The starting design is an antibody Fv modelled against a retrotransposon gag domain-containing protein from Nymphaea colorata. The target sequence may cover only one domain of that protein.

Target: MLTRKLQLYHKQDKHVIEYVSGFKAICDELAAIEKPLGDNDKVFWLVNGLGPRYELFMTSILKLPVPSYLDVVSLLQGHEKIKDLHAGETRLNNQMAFFTQ

Starting design: VH: QVQLVQSGAEVKKPGASVKVSCKASGYTFTSYYIHWVRQAPGQGLEWMGYIIPLYAYAKYNEKFRGKATMTSDTSASTAYMELSSLRSDDTAVYYCARIIFGTPALDYWGQGTTVTVSS VL: DIVMTQSPSTLSASVGDRVTITCKASQDVDFYVAWYQQKPGKAPKLLISDATTLQSGVPSRFSGSGSGTEFTLTISSLQPDDFATYFCQQFYDYPLTFGQGTKLEIK

Computed backbone of the complex, before any changes:
């Protein structure tokens, strides 16, 4: 039930702050029933819920040694800032291409 | 250079199983997902799922849950996909693939493994 | 699941023609679309990532455009090597899905 909630937890269109907050809430629920996730399991499930747009982020953290959960959260926030800048640039380029057709 | 080399063609009878291998070279195997994509004769491409070798974790397209089992052997830098209870409509070419650096688009593809299921 | 719908399913054209292939997503996928070329008996080849980004080694006569729900692959001057099947693919959400393909045939 709660484990299923963890497996089904996805970021989709949430902002990274909201996503991480909701993930932490699920982790806290697991700890409250004496089934806390270890650090490595937190990393895995946090990243597993990000989706295909974040596969590059996953590849960057899968290099050994794998960062701690807190470090991954910080890296994800930094990645999101860069990704937002890239997305804005890509949308601008797509608008330019559309007008020059 | 990044290379994905797949096992050879297979001919199977209905009800059998088959295990396709995908040997990776030219990169750190545990750092990337391996995706599986199938193509039935004369048809389009279907994403089957992926494996994350470092975690031995597979995500499946629900269409193939129970049909496909994805595993890996990190010591051999090899991903596997086993298809069980084969039927004639499992006849297809099966590809393994990896993303390109810089975008989550699939640029590194194995040569494909033809699996033919005939009575 | 996000459905990617390509049109046309088959396109006949001559060398030197400008051809356009359209892909429509069943929901907003932003710019998270790739285009592939596939020749018979070969694995797909990535042409375009992120809707517009031309991959290294792909001829400049190929271009991609669009965002949101409509995407276009354009070949500005068709060459003999370009007769193949083309697929769009979204990587916005799982399951990853491909368009049904557009077969580009010599007229």
């Amino acid at each position: 039930m709660l484990t299923r909630k963890l497996q089904l937890y996805h970021k989709q269109d949430k902002h990274v702050i909201e996503y991480v907050s909701g993930f932490k809430a699920i982790c806290d629920e697991l700890a409250a029933i004496e089934k806390p996730l270890g650090d490595n399991d937190k990393v895995f499930w946090l990243v597993n819920g990000l989706g295909p747009r974040y596969e590059l982020f996953m590849t960057s953290i899968l290099k050994l040694p794998v960062p701690s959960y807190l470090d991954v959260v910080s890296l994800l926030q930094g990645h999101e800032k860069i990704k937002d800048l890239h997305a804005g640039e890509t949308r601008l380029n797509n608008q330019m291409a559309f007008f020059t057709q | 250079q990044v290379q994905l080399v797949q096992s050879g063609a297979e001919v199977k009878k209905p009800g059998a199983s088959v295990k396709v291998s995908c040997k990776a070279s030219g990169y750190t195997f545990t750092s990337y997902y391996i995706h599986w994509v199938r193509q039935a004769p004369g048809q389009g491409l279907e994403w089957m799922g992926y494996i994350i070798p470092l975690y031995a974790y597979a995500k499946y397209n629900e269409k193939f849950r129970g049909k496909a089992t994805m595993t890996s052997d990190t010591s051999a830098s090899t991903a596997y996909m086993e298809l069980s209870s084969l039927r004639s409509d499992d006849t297809a070419v099966y590809y393994c693939a990896r993303i390109i650096f810089g975008t989550p688009a699939l640029d590194y593809w194995g040569q494909g493994t033809t699996v033919t299921v005939s009575s | 699941d996000i459905v990617m719908t390509q049109s046309p399913s088959t396109l006949s054209a001559s060398v030197g023609d400008r051809v356009t292939i359209t892909c429509k997503a069943s929901q907003d996928v932003d710019f998270y679309v790739a285009w592939y070329q596939q020749k018979p008996g070969k694995a797909p080849k990535l042409l375009i990532s992120d809707a517009t980004t031309l991959q290294s080694g792909v001829p400049s006569r190929f271009s991609g455009s669009g965002s949101g729900t409509e995407f276009t692959l354009t070949i500005s001057s068709l060459q003999p090597d370009d007769f193949a099947t083309y697929f769009c693919q979204q990587f916005y959400d799982y399951p990853l899905t491909f368009g049904q393909g557009t077969k580009l045939e010599i007229k």

Residues are numbered sequentially along each chain, not by an antibody scheme. Binder residues are labelled VH or VL. All structures and all shifts in binding come from computation, and none has been checked by experiment.

VH lies against a largely helical surface. VH Tyr33, His35 and Ile99 gather around target Glu55, with VH His35 supplying a hydrogen bond, while CDR-H2 covers target Phe44, Asn48, Met58 and Leu62. In VL, CDR-L3 meets the target loop formed by Gly51, Pro52 and Arg53, and CDR-L1 and CDR-L2 reach toward the target's C-terminal stretch.

Each round is compared with the reference, the best design so far.

## Round 1: VH position 101

VH Phe101Glu is predicted to improve binding and becomes the reference. Neither side chain holds a steady contact with the target, so contacts do not explain the gain. Possibly a charged group suits this CDR-H3 position better than a hydrophobic ring with no partner.

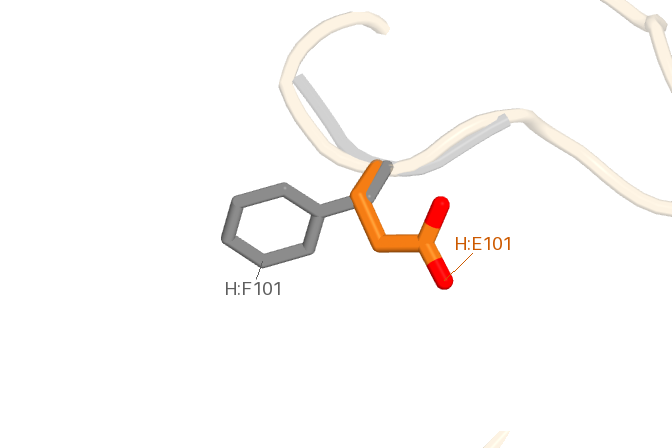
VH Phe101Glu, with the old side chain gray and the new one orange; target residues, blue in close-ups, are too distant to appear here. Each close-up shows one of several predicted models, with close polar atoms joined by dashes; the text follows the consensus of the predictions, so the two can differ.

## Round 2: VH position 50 and VL position 31

VH Tyr50Phe/VL Phe31Trp is predicted to leave binding about the same, and the reference stands. Without its hydroxyl, VH residue 50 loses a marginal contact with target Asn48. The larger VL tryptophan rests on target Ala87 just as phenylalanine does. Elsewhere VH Ser31 meets target Lys63, with no evident net benefit.

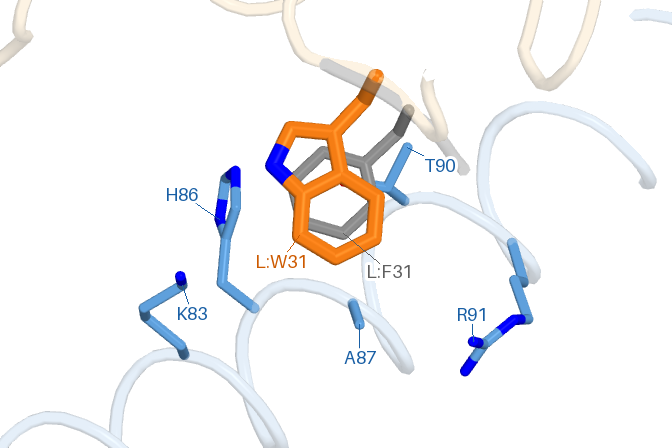
VL Phe31Trp beside target Lys83, His86, Ala87, Thr90 and Arg91.

## Round 3: VL position 94

VL Tyr94Leu is predicted to be harmless, but is not kept. Tyrosine covers target Gly51 and Pro52, whereas leucine reaches only the proline, and VL Phe91 picks up a contact with target Arg53. A smaller hydrophobic side chain seems sufficient against this loop.

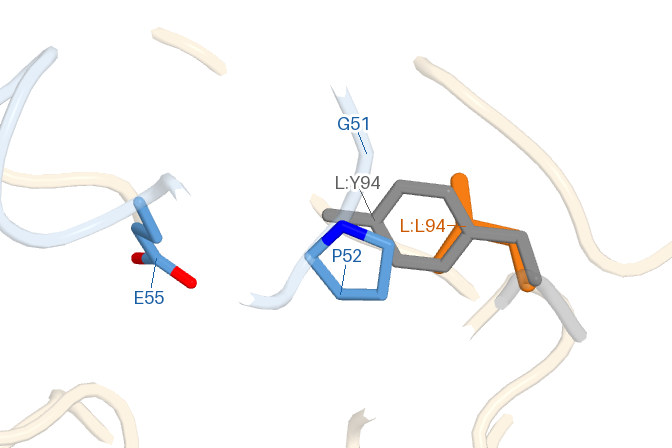
VL Tyr94Leu with target Gly51, Pro52 and Glu55.

## Round 4: VH position 33

VH Tyr33Phe is predicted to be helpful and is carried forward. This CDR-H1 ring keeps its contacts with target Glu55 and Met58 and adds Thr59. The substitution removes only a hydroxyl, which suggests that a fully nonpolar ring sits more comfortably against this helix.

The surroundings adjust too. VH Tyr57 gains a contact with target Trp45 and a hydrogen bond to Asn48, and VH Pro104 meets target Leu56. VH Tyr32, Leu54 and Tyr55 give up some packing.

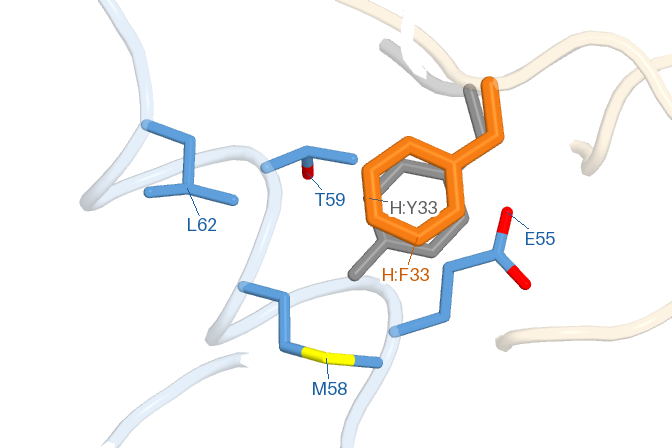
VH Tyr33Phe among target Glu55, Met58, Thr59 and Leu62.

## Round 5: VL position 93

VL Asp93Gln is predicted to impair binding, so aspartate stays. Both side chains only graze target Gln12 and Pro52, leaving the loss unexplained by contacts. One possibility is that the negative charge is useful near target Arg53.

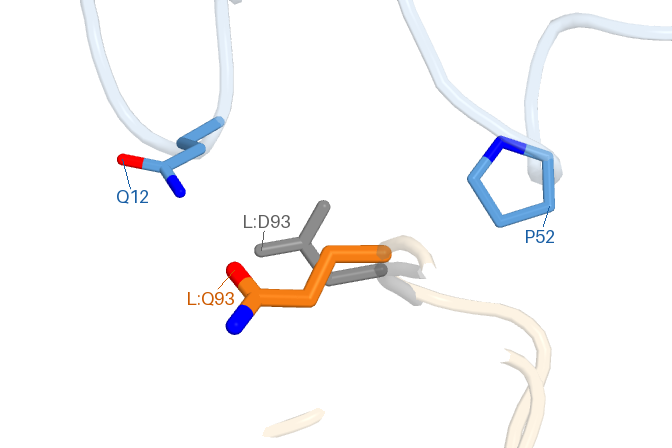
VL Asp93Gln near target Gln12 and Pro52.

## Round 6: VH position 104 and VL position 92

VH Pro104Met/VL Tyr92Gln is predicted to impair binding severely and is discarded. Methionine touches target Arg53 and Leu56, as proline does. VL Tyr92 lies against target Asp13 and Arg53 and hydrogen-bonds to both, while glutamine offers only a hydrogen bond to Arg53. VH also shifts, gaining contacts with target Lys63 and losing ring contacts with target Phe44 and Trp45.

Removing proline may loosen CDR-H3, and removing tyrosine may cost packing, but the two effects cannot be separated here.

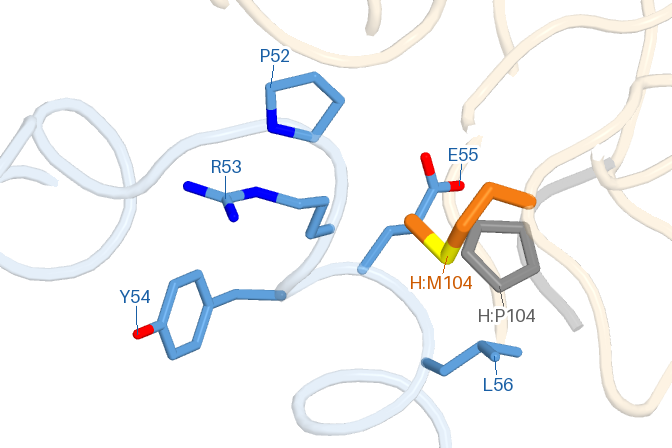
VH Pro104Met alongside target residues Pro52 through Leu56.

## Round 7: VH positions 100 and 107

Binding is predicted to improve with VH Ile100Ser/Asp107Ala, and both substitutions enter the reference. VH residue 100 only brushes target Leu56 before and after, and VH residue 107 has no stable target contact in either form. The hydrogen bond from VH Tyr57 to target Asn48 is actually lost. The gain may come indirectly from the shape or charge of CDR-H3, and neither substitution can be credited alone.

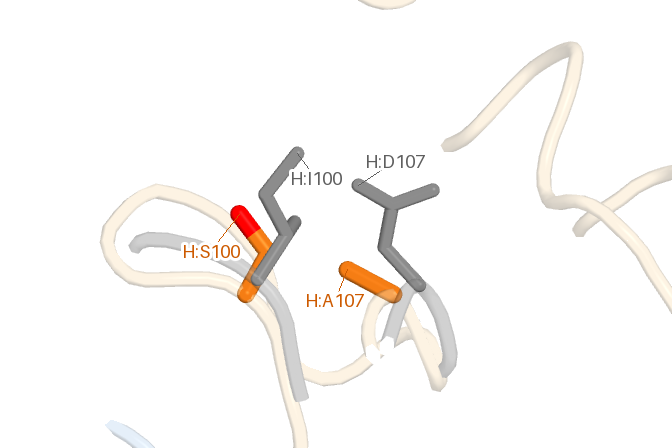
VH Ile100Ser/Asp107Ala, with no target residue near enough to draw.

## Round 8: VH position 103

VH Thr103Ser is predicted to be neutral, leaving the reference unchanged. With or without threonine's methyl group, this residue only skims target Leu56. VH Tyr57 regains its hydrogen bond to target Asn48, which hints, as the previous round does, that this bond is not decisive.

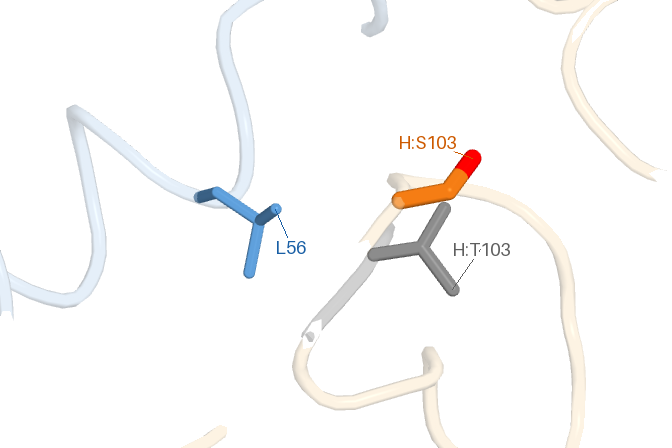
VH Thr103Ser next to target Leu56.

## Round 9: VL position 92

VL Tyr92Ile is predicted to be harmless, though it is not adopted. Tyrosine rests against target Arg53 and makes a backbone hydrogen bond with it, whereas isoleucine has only glancing contact with target Pro52 and Arg53. The ring therefore appears dispensable. This casts some suspicion on VH Pro104Met in round 6, although polar glutamine need not behave like isoleucine.

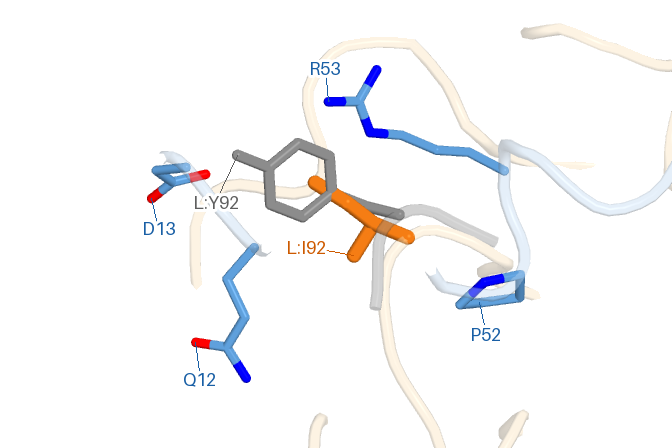
VL Tyr92Ile with target Gln12, Asp13, Pro52 and Arg53.

## Round 10: VH position 103

With VH Thr103Tyr, predicted binding hardly moves, and threonine is retained. Even this large ring makes only slight contact with target Leu56. Elsewhere VL Phe31 and Asp50 engage target His86, while VH Phe33 loses target Leu62. Tolerance of both serine and tyrosine suggests that side-chain size matters little here.

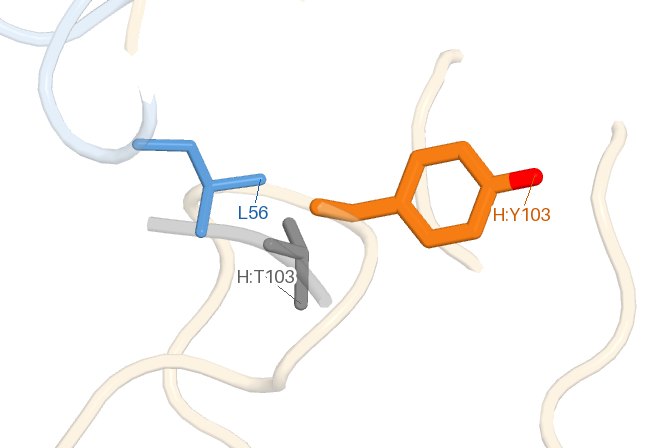
VH Thr103Tyr next to target Leu56.

## Round 11: VH position 33

VH Phe33Met is predicted to be harmful and is set aside. In the reference, phenylalanine spans target Glu55, Met58, Thr59 and Leu62, but methionine keeps only Glu55 and Met58. A new salt bridge between VL Asp93 and target Arg53 does not make up the difference. Hydrophobicity alone seems insufficient, perhaps because a flexible chain covers the helix less well than a flat ring.

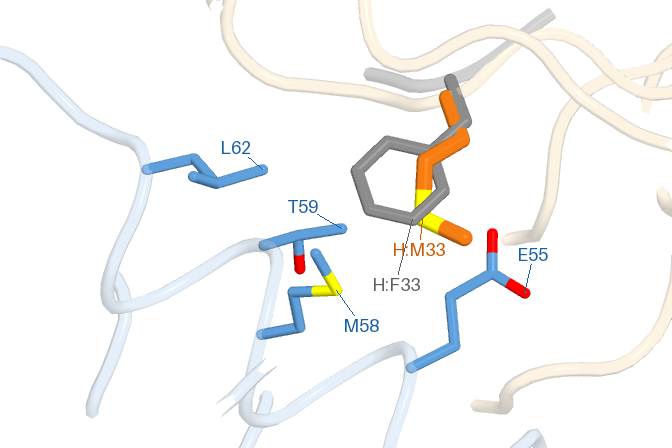
VH Phe33Met among target Glu55, Met58, Thr59 and Leu62.

## Round 12: VH position 33

VH Phe33Tyr, which restores the starting residue, is predicted to impair binding, so phenylalanine remains. Tyrosine holds target Glu55 and Met58 but loses Thr59 and Leu62, and VH Leu54 parts from target Lys63. This agrees with round 4 and strengthens the inference that the hydroxyl fits poorly here.

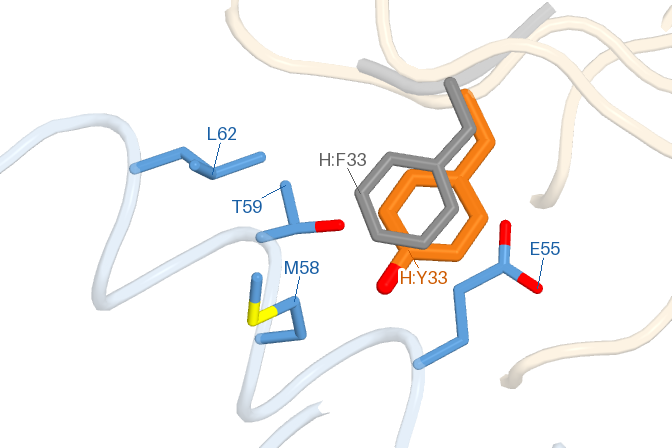
VH Phe33Tyr facing target Glu55, Met58, Thr59 and Leu62.

## Round 13: VH positions 50 and 101

The pair VH Tyr50Phe/Glu101Arg is predicted to be harmful and is not carried forward. VH residue 50 loses faint contacts with target Glu55 and Met58, while arginine, like glutamate, merely grazes target Leu56. Nearby, VH Phe33 loses target Thr59 and VH Pro104 loses target Arg53.

The charge reversal is the likelier cause, since VH Tyr50Phe is tolerated in round 2. That round also combines two substitutions, however, so the attribution is tentative.

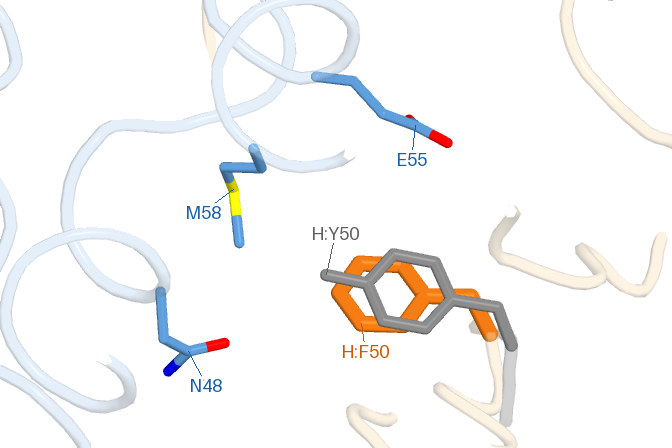
VH Tyr50Phe near target Asn48, Glu55 and Met58.

## Round 14: VL position 91

No real change in binding is predicted for VL Phe91Tyr, and the reference holds. Packing against target Arg53 is lost, but the hydrogen bond between the two backbones survives. Such a bond uses no side-chain atoms, which may be why either ring serves.

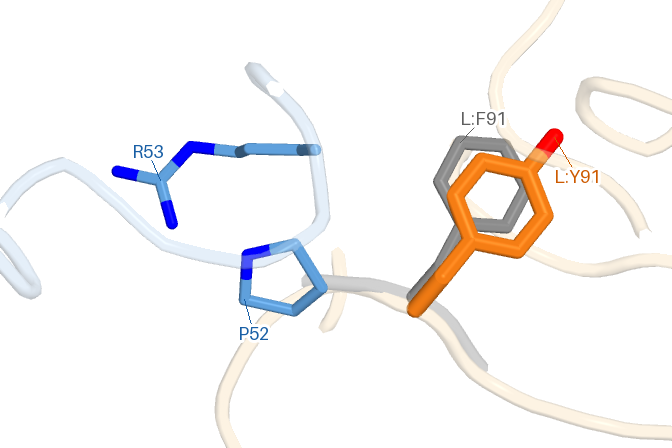
VL Phe91Tyr beside target Pro52 and Arg53.

## Round 15: VH position 33

VH Phe33Arg is predicted to impair binding and is dropped. Arginine stays against target Glu55 and forms a salt bridge with it, but gives up Met58, Thr59 and Leu62. Neighbouring VH residues take up contacts with those, while VH Leu54 loses target Lys63 and Leu64. Charged groups are costly to strip of water, and the ion pair apparently cannot repay the loss of the ring.

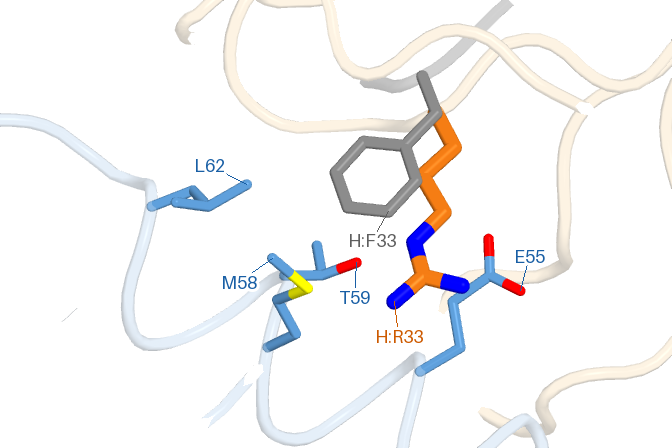
VH Phe33Arg among target Glu55, Met58, Thr59 and Leu62.

## The resulting design

The best design is the reference set in round 7, carrying VH Tyr33Phe/Ile100Ser/Phe101Glu/Asp107Ala. It is predicted to bind far better than the start, and its interface is modelled with confidence.

Final design: VH: QVQLVQSGAEVKKPGASVKVSCKASGYTFTSYFIHWVRQAPGQGLEWMGYIIPLYAYAKYNEKFRGKATMTSDTSASTAYMELSSLRSDDTAVYYCARISEGTPALAYWGQGTTVTVSS VL: DIVMTQSPSTLSASVGDRVTITCKASQDVDFYVAWYQQKPGKAPKLLISDATTLQSGVPSRFSGSGSGTEFTLTISSLQPDDFATYFCQQFYDYPLTFGQGTKLEIK

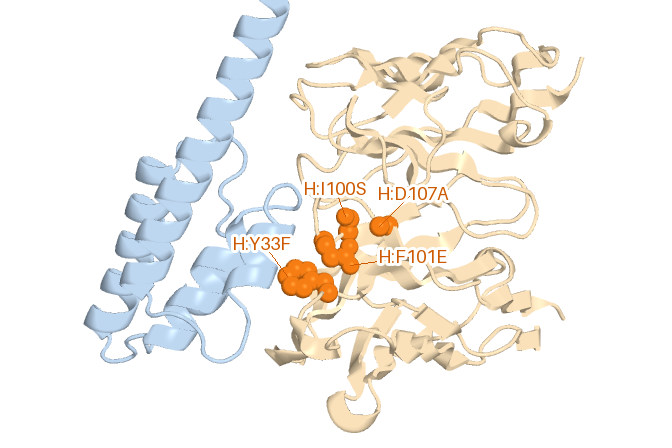
The final complex, with the target pale blue, the binder pale orange and side chains that differ from the start as orange spheres.

## What the predictions favor

The clearest preference is for phenylalanine at VH 33, lying across target Glu55, Met58, Thr59 and Leu62. Around it, VH His35 hydrogen-bonds to target Glu55, VH Ile99 and Pro104 cover target Leu56, and VH Tyr55 and Tyr57 cover target Phe44. None of these supporting residues is varied alone, so their roles rest mainly on the modelled structure.

VL holds the target's Gly51 to Arg53 loop through backbone hydrogen bonds and nonpolar packing, and tolerates tyrosine at VL 91, isoleucine at VL 92 or leucine at VL 94. Where direct contact is sparse, the predictions favor VH Glu101, VL Asp93 and the VH Ser100/Ala107 pair, while VH 103 accepts small or large side chains.

They argue against tyrosine, methionine or arginine at VH 33, glutamine at VL 93, the VH Tyr50Phe/Glu101Arg pair and, most strongly, VH Pro104Met combined with VL Tyr92Gln.